Engineer: What is the target, and where does the nanobody sit on it?

Analyst: It is a DUF3168 domain-containing protein, and the site spans two helical stretches and an adjoining loop. The structures and binding effects we discuss may be plausible, but all are predicted, not measured.

Engineer: The target sequence is: MARKGLTQIELEMYAALEELMGNTIKGTFYPSEVRPLEATTEDAVLTVSNATADQIQEGRARLNIYVPDINNGGESLVPDKGRLAELEAITDTVVEKLNEADTAYTFDLFQATATIAVPGKSEHFVNIGIHFKLATFSN

The starting nanobody, numbered sequentially along its chain, is: EVQLVESGGGVVQPGGSLRLSCVASRIGYSINFAAWYRQTPGNQRDWLATILSGGGTSYADSVKGRFTVSRDNAKNTVYLQMNSLRPEDTALYYCRDSKNDYWGQGTLVTVSS

Predicted structure:
Amino acid sequence: MARKGLTQIELEMYAALEELMGNTIKGTFYPSEVRPLEATTEDAVLTVSNATADQIQEGRARLNIYVPDINNGGESLVPDKGRLAELEAITDTVVEKLNEADTAYTFDLFQATATIAVPGKSEHFVNIGIHFKLATFSN
Amino acid sequence: EVQLVESGGGVVQPGGSLRLSCVASRIGYSINFAAWYRQTPGNQRDWLATILSGGGTSYADSVKGRFTVSRDNAKNTVYLQMNSLRPEDTALYYCRDSKNDYWGQGTLVTVSS
């Protein structure tokens, strides 16, 4: 198999998740770091990083799902714990959809899914850490 | 305007079972991303279970193995099957279409001797 660039891998993973994200999140699913800096909507961002180039190409991807904080009757905004829990729980379905789309890949998780505060913004994101392998040959 | 309507709540003894249903009030509306929540007095609504439009399910640890969420797309209905009920499951149970932020008004479940 020929080696793939990170952009090609990202677009293939984006295509594999597009229907799931479109039926799940309230806002936009972005295939790279193009979410507007000032966005306040519930958006997903897929980013691919870390690729090795030998007979097996391996790397990591992150699916980050941003969730606005909510007013829950207090003086300040708080995390939307219900929505964050719903989204954390889709982790296995995400991996399942990726593995169904293209058998040349193997996908699994490299970490437990976590919720992380965004410094300086009233939002949190669910971070799904995906590991991939793809058989490649140098040309 | 869409209103979700829960039904199937009632009084049951510990160890018993109930099946809750959730339907949309508007004909032709499809419930997209369905979740069940419950609420006790003085507390916030707690997430219990989610069913995705494609059928994938997930559960809070407190109900995993006892509760099952399902959907019948032909009837546009989402269900929560509750087994092995305990007194601490007593609460007002809500259905939510989480993508569109529609909530029902809730159905009361009471588990007592």

How do they meet?

Analyst: Target Glu86 packs against binder Phe33, Ala35, Tyr37 and Trp47, accepts hydrogen bonds from Tyr37 and Ser98, and forms a salt bridge with Arg96. CDR2 rests on target Ala89 and Thr93, while CDR3 reaches target Gly22 and Lys26.

Engineer: What happens with binder mutations Phe33 to Asp, Ala35 to Ser and Ser98 to Val?

Analyst: Phe33 and Ala35 in CDR1 and Ser98 in CDR3 all contact target Glu86, and Phe33 also touches target Thr24. The mutant is computed to be strongly unfavorable, with no reliable placement. Aspartate may repel Glu86, though its effect is not isolated.

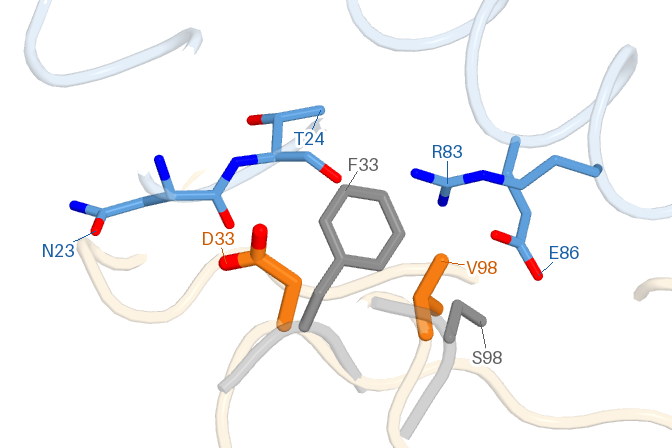
Phe33 to Asp and Ser98 to Val overlaid on the earlier pose near target Thr24 and Glu86, with old side chains gray, new ones orange and target residues blue. Each close-up shows one of several predicted models, with close polar atoms joined by dashes; only those that persist from model to model count as bonds in the text.

Engineer: What about Ser58 to Gly in CDR2?

Analyst: Ser58 rests against target Ala89. The mutation is favored by the calculation and carried forward. Glycine only grazes Ala89, so the contacts do not explain the gain.

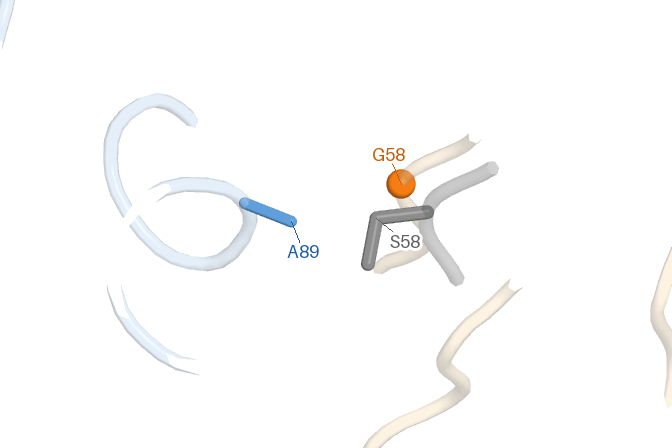
Ser58 to Gly beside target Ala89.

Engineer: And Lys99 to Tyr in CDR3?

Analyst: Lys99 hydrogen-bonds to the target's Gly22 backbone and lies against its Ile25. Relative to the best design so far, tyrosine is strongly disfavored by the calculation. It keeps those contacts and adds packing with target Asn23 and Thr24, so lysine's charge or flexibility may matter more than extra contact.

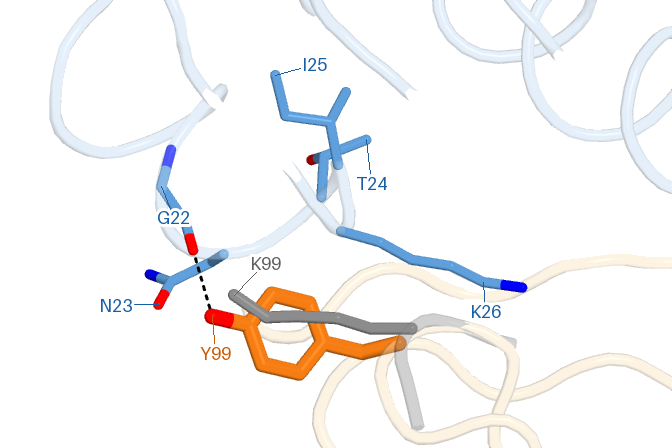
Lys99 to Tyr beside target Gly22 through Lys26.

Engineer: Suppose Phe33 goes to Leu, Ser98 to Thr and Asp101 to Tyr?

Analyst: Phe33 now touches target Thr24, Glu86 and Ile90, Ser98 bonds to Glu86, and Asp101 in CDR3 pairs with target Lys26. This combination is computed to be highly unfavorable. No dependable pose emerges, and removing the salt bridge is one possible cause.

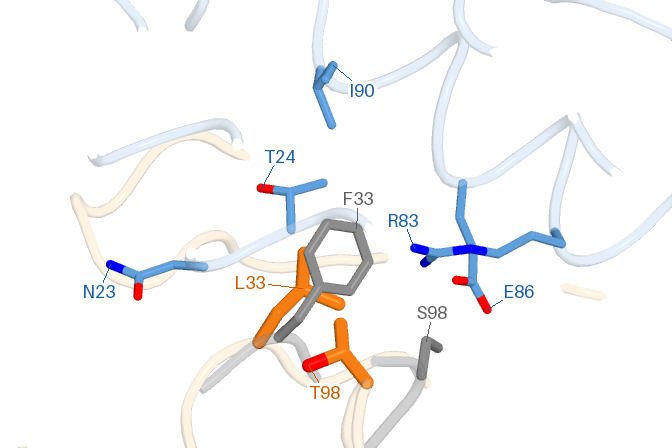
Phe33 to Leu and Ser98 to Thr overlaid on the earlier pose near target Thr24, Glu86 and Ile90.

Engineer: How does Thr50 to Asn fare?

Analyst: This CDR2 threonine hardly reaches target Glu86. The calculation strongly favors the mutant, which becomes the best design so far. Asn50 packs against Glu86 and hydrogen-bonds to its backbone, suggesting that the amide has the right reach to anchor CDR2 on the helix.

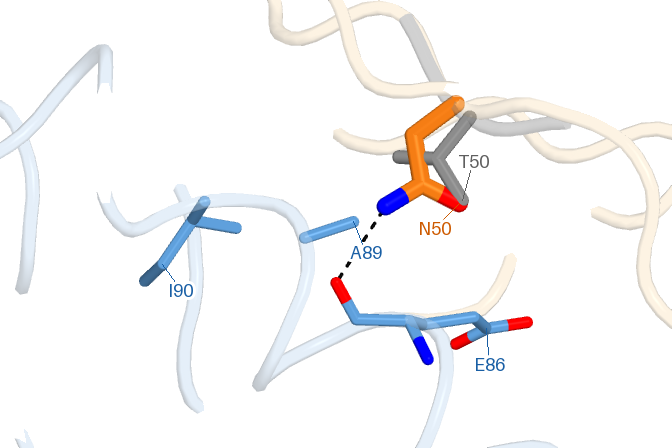
Thr50 to Asn near target Glu86, Ala89 and Ile90.

Engineer: What about Phe33 to Met, Ser53 to Ile and Arg96 to Lys?

Analyst: Phe33 contacts target Thr24, Glu86 and Ile90, and Ser53 in CDR2 grazes target Asn23. Arg96 in CDR3 pairs with Glu86 but lies near the target's positive Lys26. The set is computed to be favorable, and all three are kept. Met33 retains the Thr24 and Glu86 contacts, Ile53 packs against Asn23, and Lys96 keeps the salt bridge without approaching Lys26. Reduced repulsion may help, but no single mutation can take the credit.

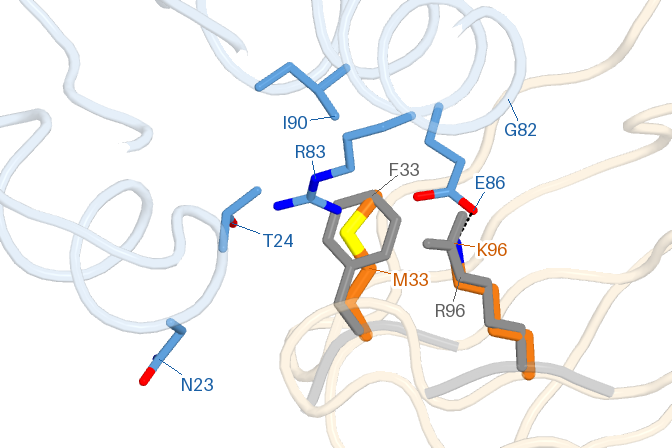
Phe33 to Met and Arg96 to Lys near target Thr24 and Glu86.

Engineer: What if Asn50 goes back to Thr?

Analyst: Asn50 holds the backbone of target Glu86. The reversal is disfavored by the calculation, so asparagine stays. Threonine now packs and hydrogen-bonds with Glu86, but the backbone bond is gone. Binder Ala35 also loses its Glu86 contact, and binder Tyr37 its hydrogen bonds to target Gly82 and Glu86, suggesting that Asn50 helps seat its neighbors.

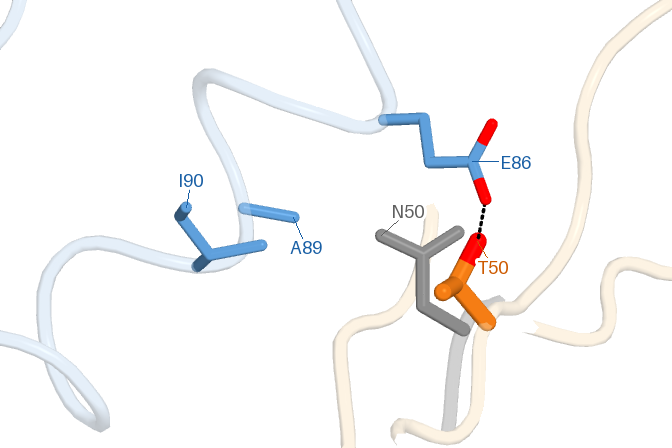
Asn50 to Thr near target Glu86, Ala89 and Ile90.

Engineer: And Asn32 to Val, Gly58 to Leu and Lys99 to Leu?

Analyst: Asn32 in CDR1 skims target Asn23, Gly58 skims target Ala89, and Lys99 contacts target Gly22 and Asn23. The mutant is computed to be very unfavorable and cannot be placed with confidence. Bulk at 58 or the lost lysine could be responsible.

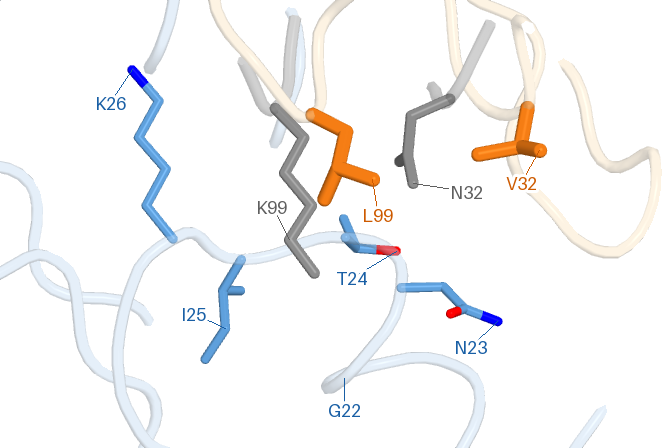
Lys99 to Leu and Asn32 to Val overlaid on the earlier pose near target Gly22 through Lys26.

Engineer: How about Leu52 to Phe, Gly56 to Gln and Ser98 to Thr?

Analyst: In CDR2, Leu52 lies against target Ile90 and Thr93, and Gly56 just reaches Thr93. Ser98 bonds to target Glu86. The calculation disfavors this set. Phe52 adds target Leu20 and Thr24, Gln56 packs against Thr93, and Thr98 trades the Glu86 bond for packing and a bond from its own backbone to target Arg83. Binder Met33 loses Glu86, so the added bulk may displace central contacts.

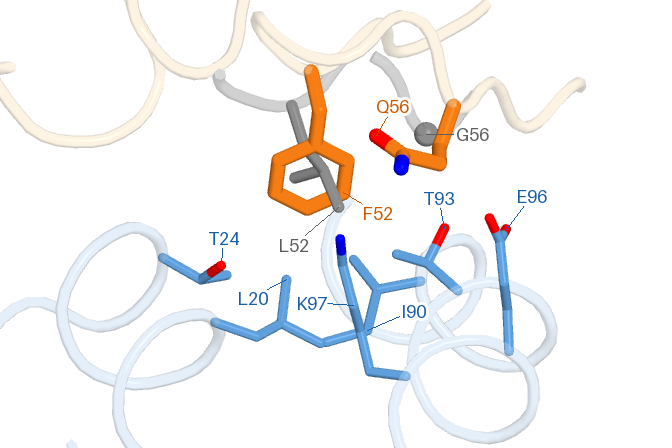
Leu52 to Phe and Gly56 to Gln near target Leu20, Thr24, Ile90 and Thr93.

Engineer: What does Ile53 to Val do?

Analyst: Ile53 leans on target Asn23. The change is computed to be about neutral, and isoleucine stays. Valine makes the same contact, so the extra carbon seems dispensable.

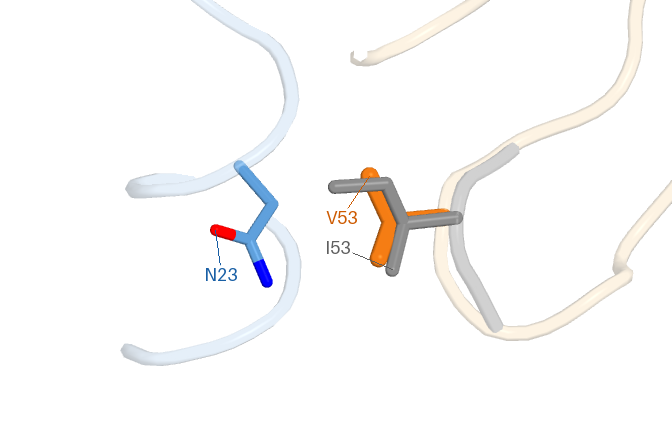
Ile53 to Val beside target Asn23.

Engineer: And Asn50 to Gln, Lys99 to Phe and Asp101 to Phe?

Analyst: The original residues bond to the target's Glu86 backbone, Gly22 backbone and Lys26, respectively. The mutant is heavily disfavored by the calculation. Its pose is uncertain, perhaps because aromatic rings cannot replace the charged groups and glutamine overshoots asparagine's position.

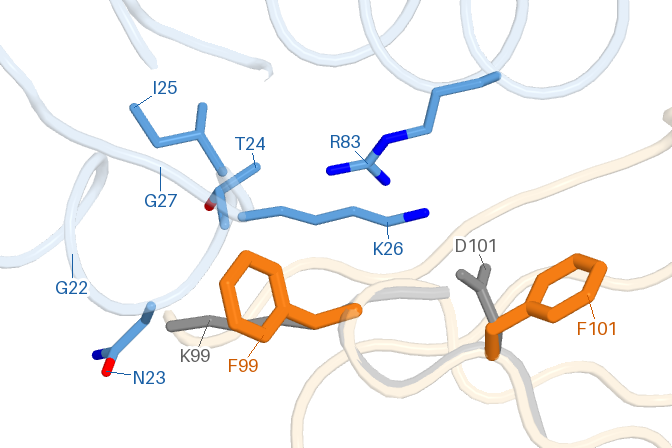
Lys99 to Phe and Asp101 to Phe overlaid on the earlier pose near target Gly22, Lys26 and Arg83.

Engineer: What about Asn50 to His, Ser98 to Arg and Lys99 to Ser?

Analyst: Asn50 and Ser98 hydrogen-bond to target Glu86, and Lys99 to target Gly22. Together these mutations are computed to be strongly unfavorable, leaving no trustworthy pose. Arginine could complement Glu86 but may not fit, and the other changes could also contribute.

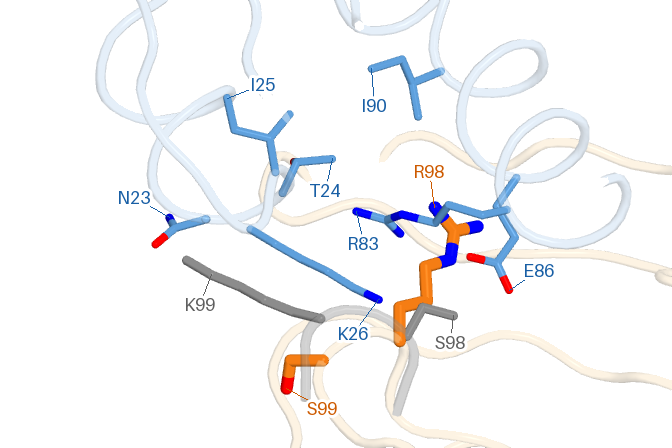
Ser98 to Arg and Lys99 to Ser overlaid on the earlier pose near target Asn23, Arg83 and Glu86.

Engineer: How does Ser98 to Ala fare alone?

Analyst: Serine's hydroxyl bonds to target Glu86. The calculation is essentially indifferent, and serine is retained. Ala98 loses that bond, while its backbone bonds to target Arg83, so the hydroxyl appears replaceable.

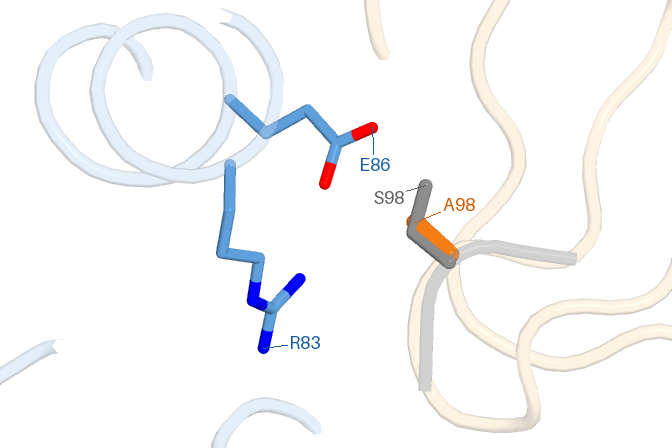
Ser98 to Ala near target Arg83 and Glu86.

Engineer: And Ser98 to Gln?

Analyst: It starts from the same bond to target Glu86. Glutamine is computed to be highly unfavorable, with no reliable pose. Since alanine is tolerated and every mutant with a larger residue here fares worse, space is probably limited.

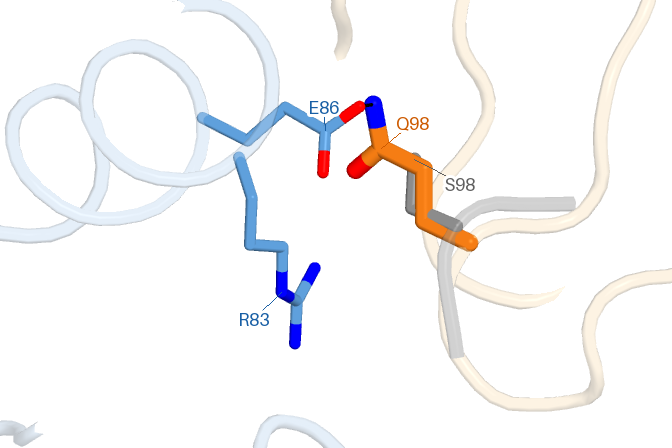
Ser98 to Gln overlaid on the earlier pose near target Arg83 and Glu86.

Engineer: What about Ile53 to Thr?

Analyst: Ile53 packs against target Asn23. The mutant is computed to be roughly equivalent, so isoleucine remains. Threonine scarcely meets Asn23, suggesting that this packing contributes little.

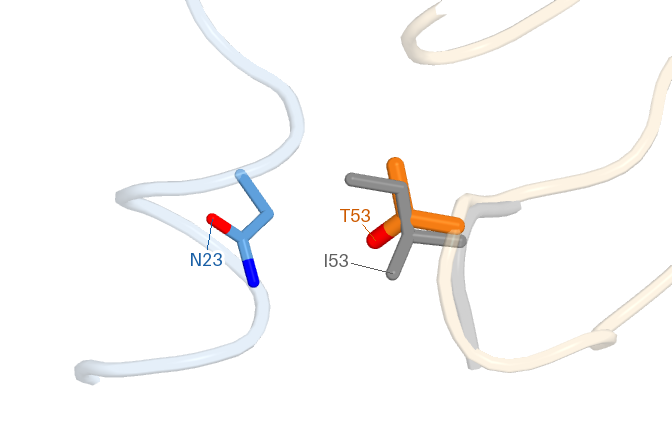
Ile53 to Thr beside target Asn23.

Engineer: And Leu52 to Val, Thr57 to Ser and Asp101 to Tyr?

Analyst: Leu52 contacts target Ile90 and Thr93, Thr57 in CDR2 brushes target Ala89 and Thr93, and Asp101 pairs with target Lys26. This mutant is disfavored by the calculation. Val52 touches target Leu20 instead, and Ser57 remains marginal. Tyr101 packs against target Lys26 and Arg83 and hydrogen-bonds to target Asp80. These gains may not repay the lost salt bridge and leucine packing.

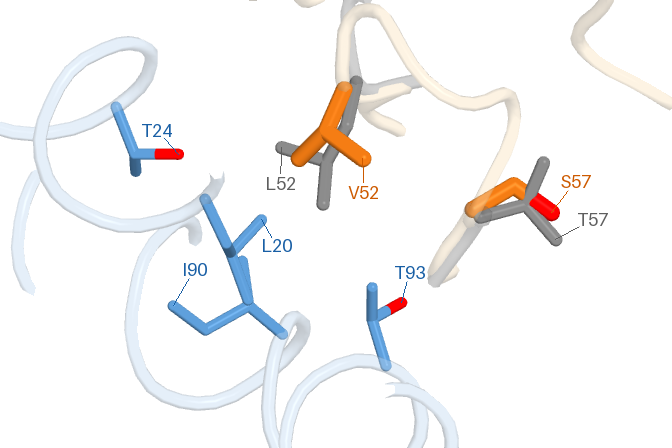
Leu52 to Val and Thr57 to Ser near target Leu20, Ile90 and Thr93.

Engineer: Which design is best overall?

Analyst: It combines Phe33 to Met, Thr50 to Asn, Ser53 to Ile, Ser58 to Gly and Arg96 to Lys. The calculation strongly favors it over the start, and its interface is confidently predicted. Its sequence is: EVQLVESGGGVVQPGGSLRLSCVASRIGYSINMAAWYRQTPGNQRDWLANILIGGGTGYADSVKGRFTVSRDNAKNTVYLQMNSLRPEDTALYYCKDSKNDYWGQGTLVTVSS

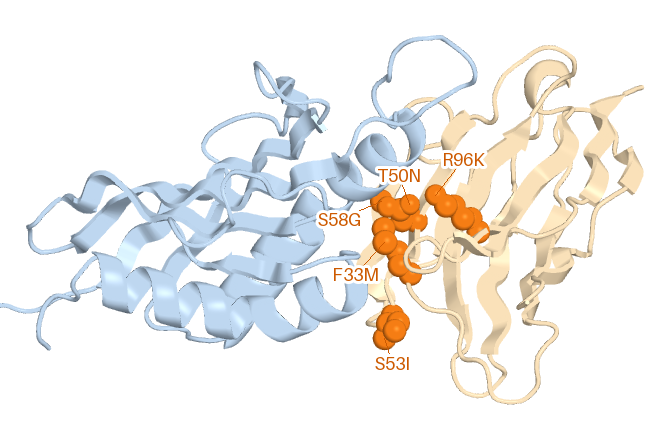
The final complex, with the target pale blue, the binder pale orange and side chains that differ from the start as orange spheres.

Engineer: So what does this target want from a binder?

Analyst: The predictions favor surrounding target Glu86, with binder Asn50 bonding to its backbone, Lys96 pairing with its charge, Tyr37 donating a hydrogen bond, and Met33, Ala35 and Trp47 supplying packing. Tyr37 and Trp47 are never varied, so their roles rest on modelled contacts alone.

Elsewhere on the binder, they favor glycine at 58, serine or alanine at 98, and lysine at 99 by target Gly22. Leu52 against target Ile90 and Thr93 and Asp101 opposite target Lys26 look worth keeping, though that evidence comes from combined mutations. Position 53 accepts isoleucine, valine or threonine. The predictions argue against bulk at 98, aromatic replacements for the charges at 99 and 101, and extra packing that costs contacts around Glu86.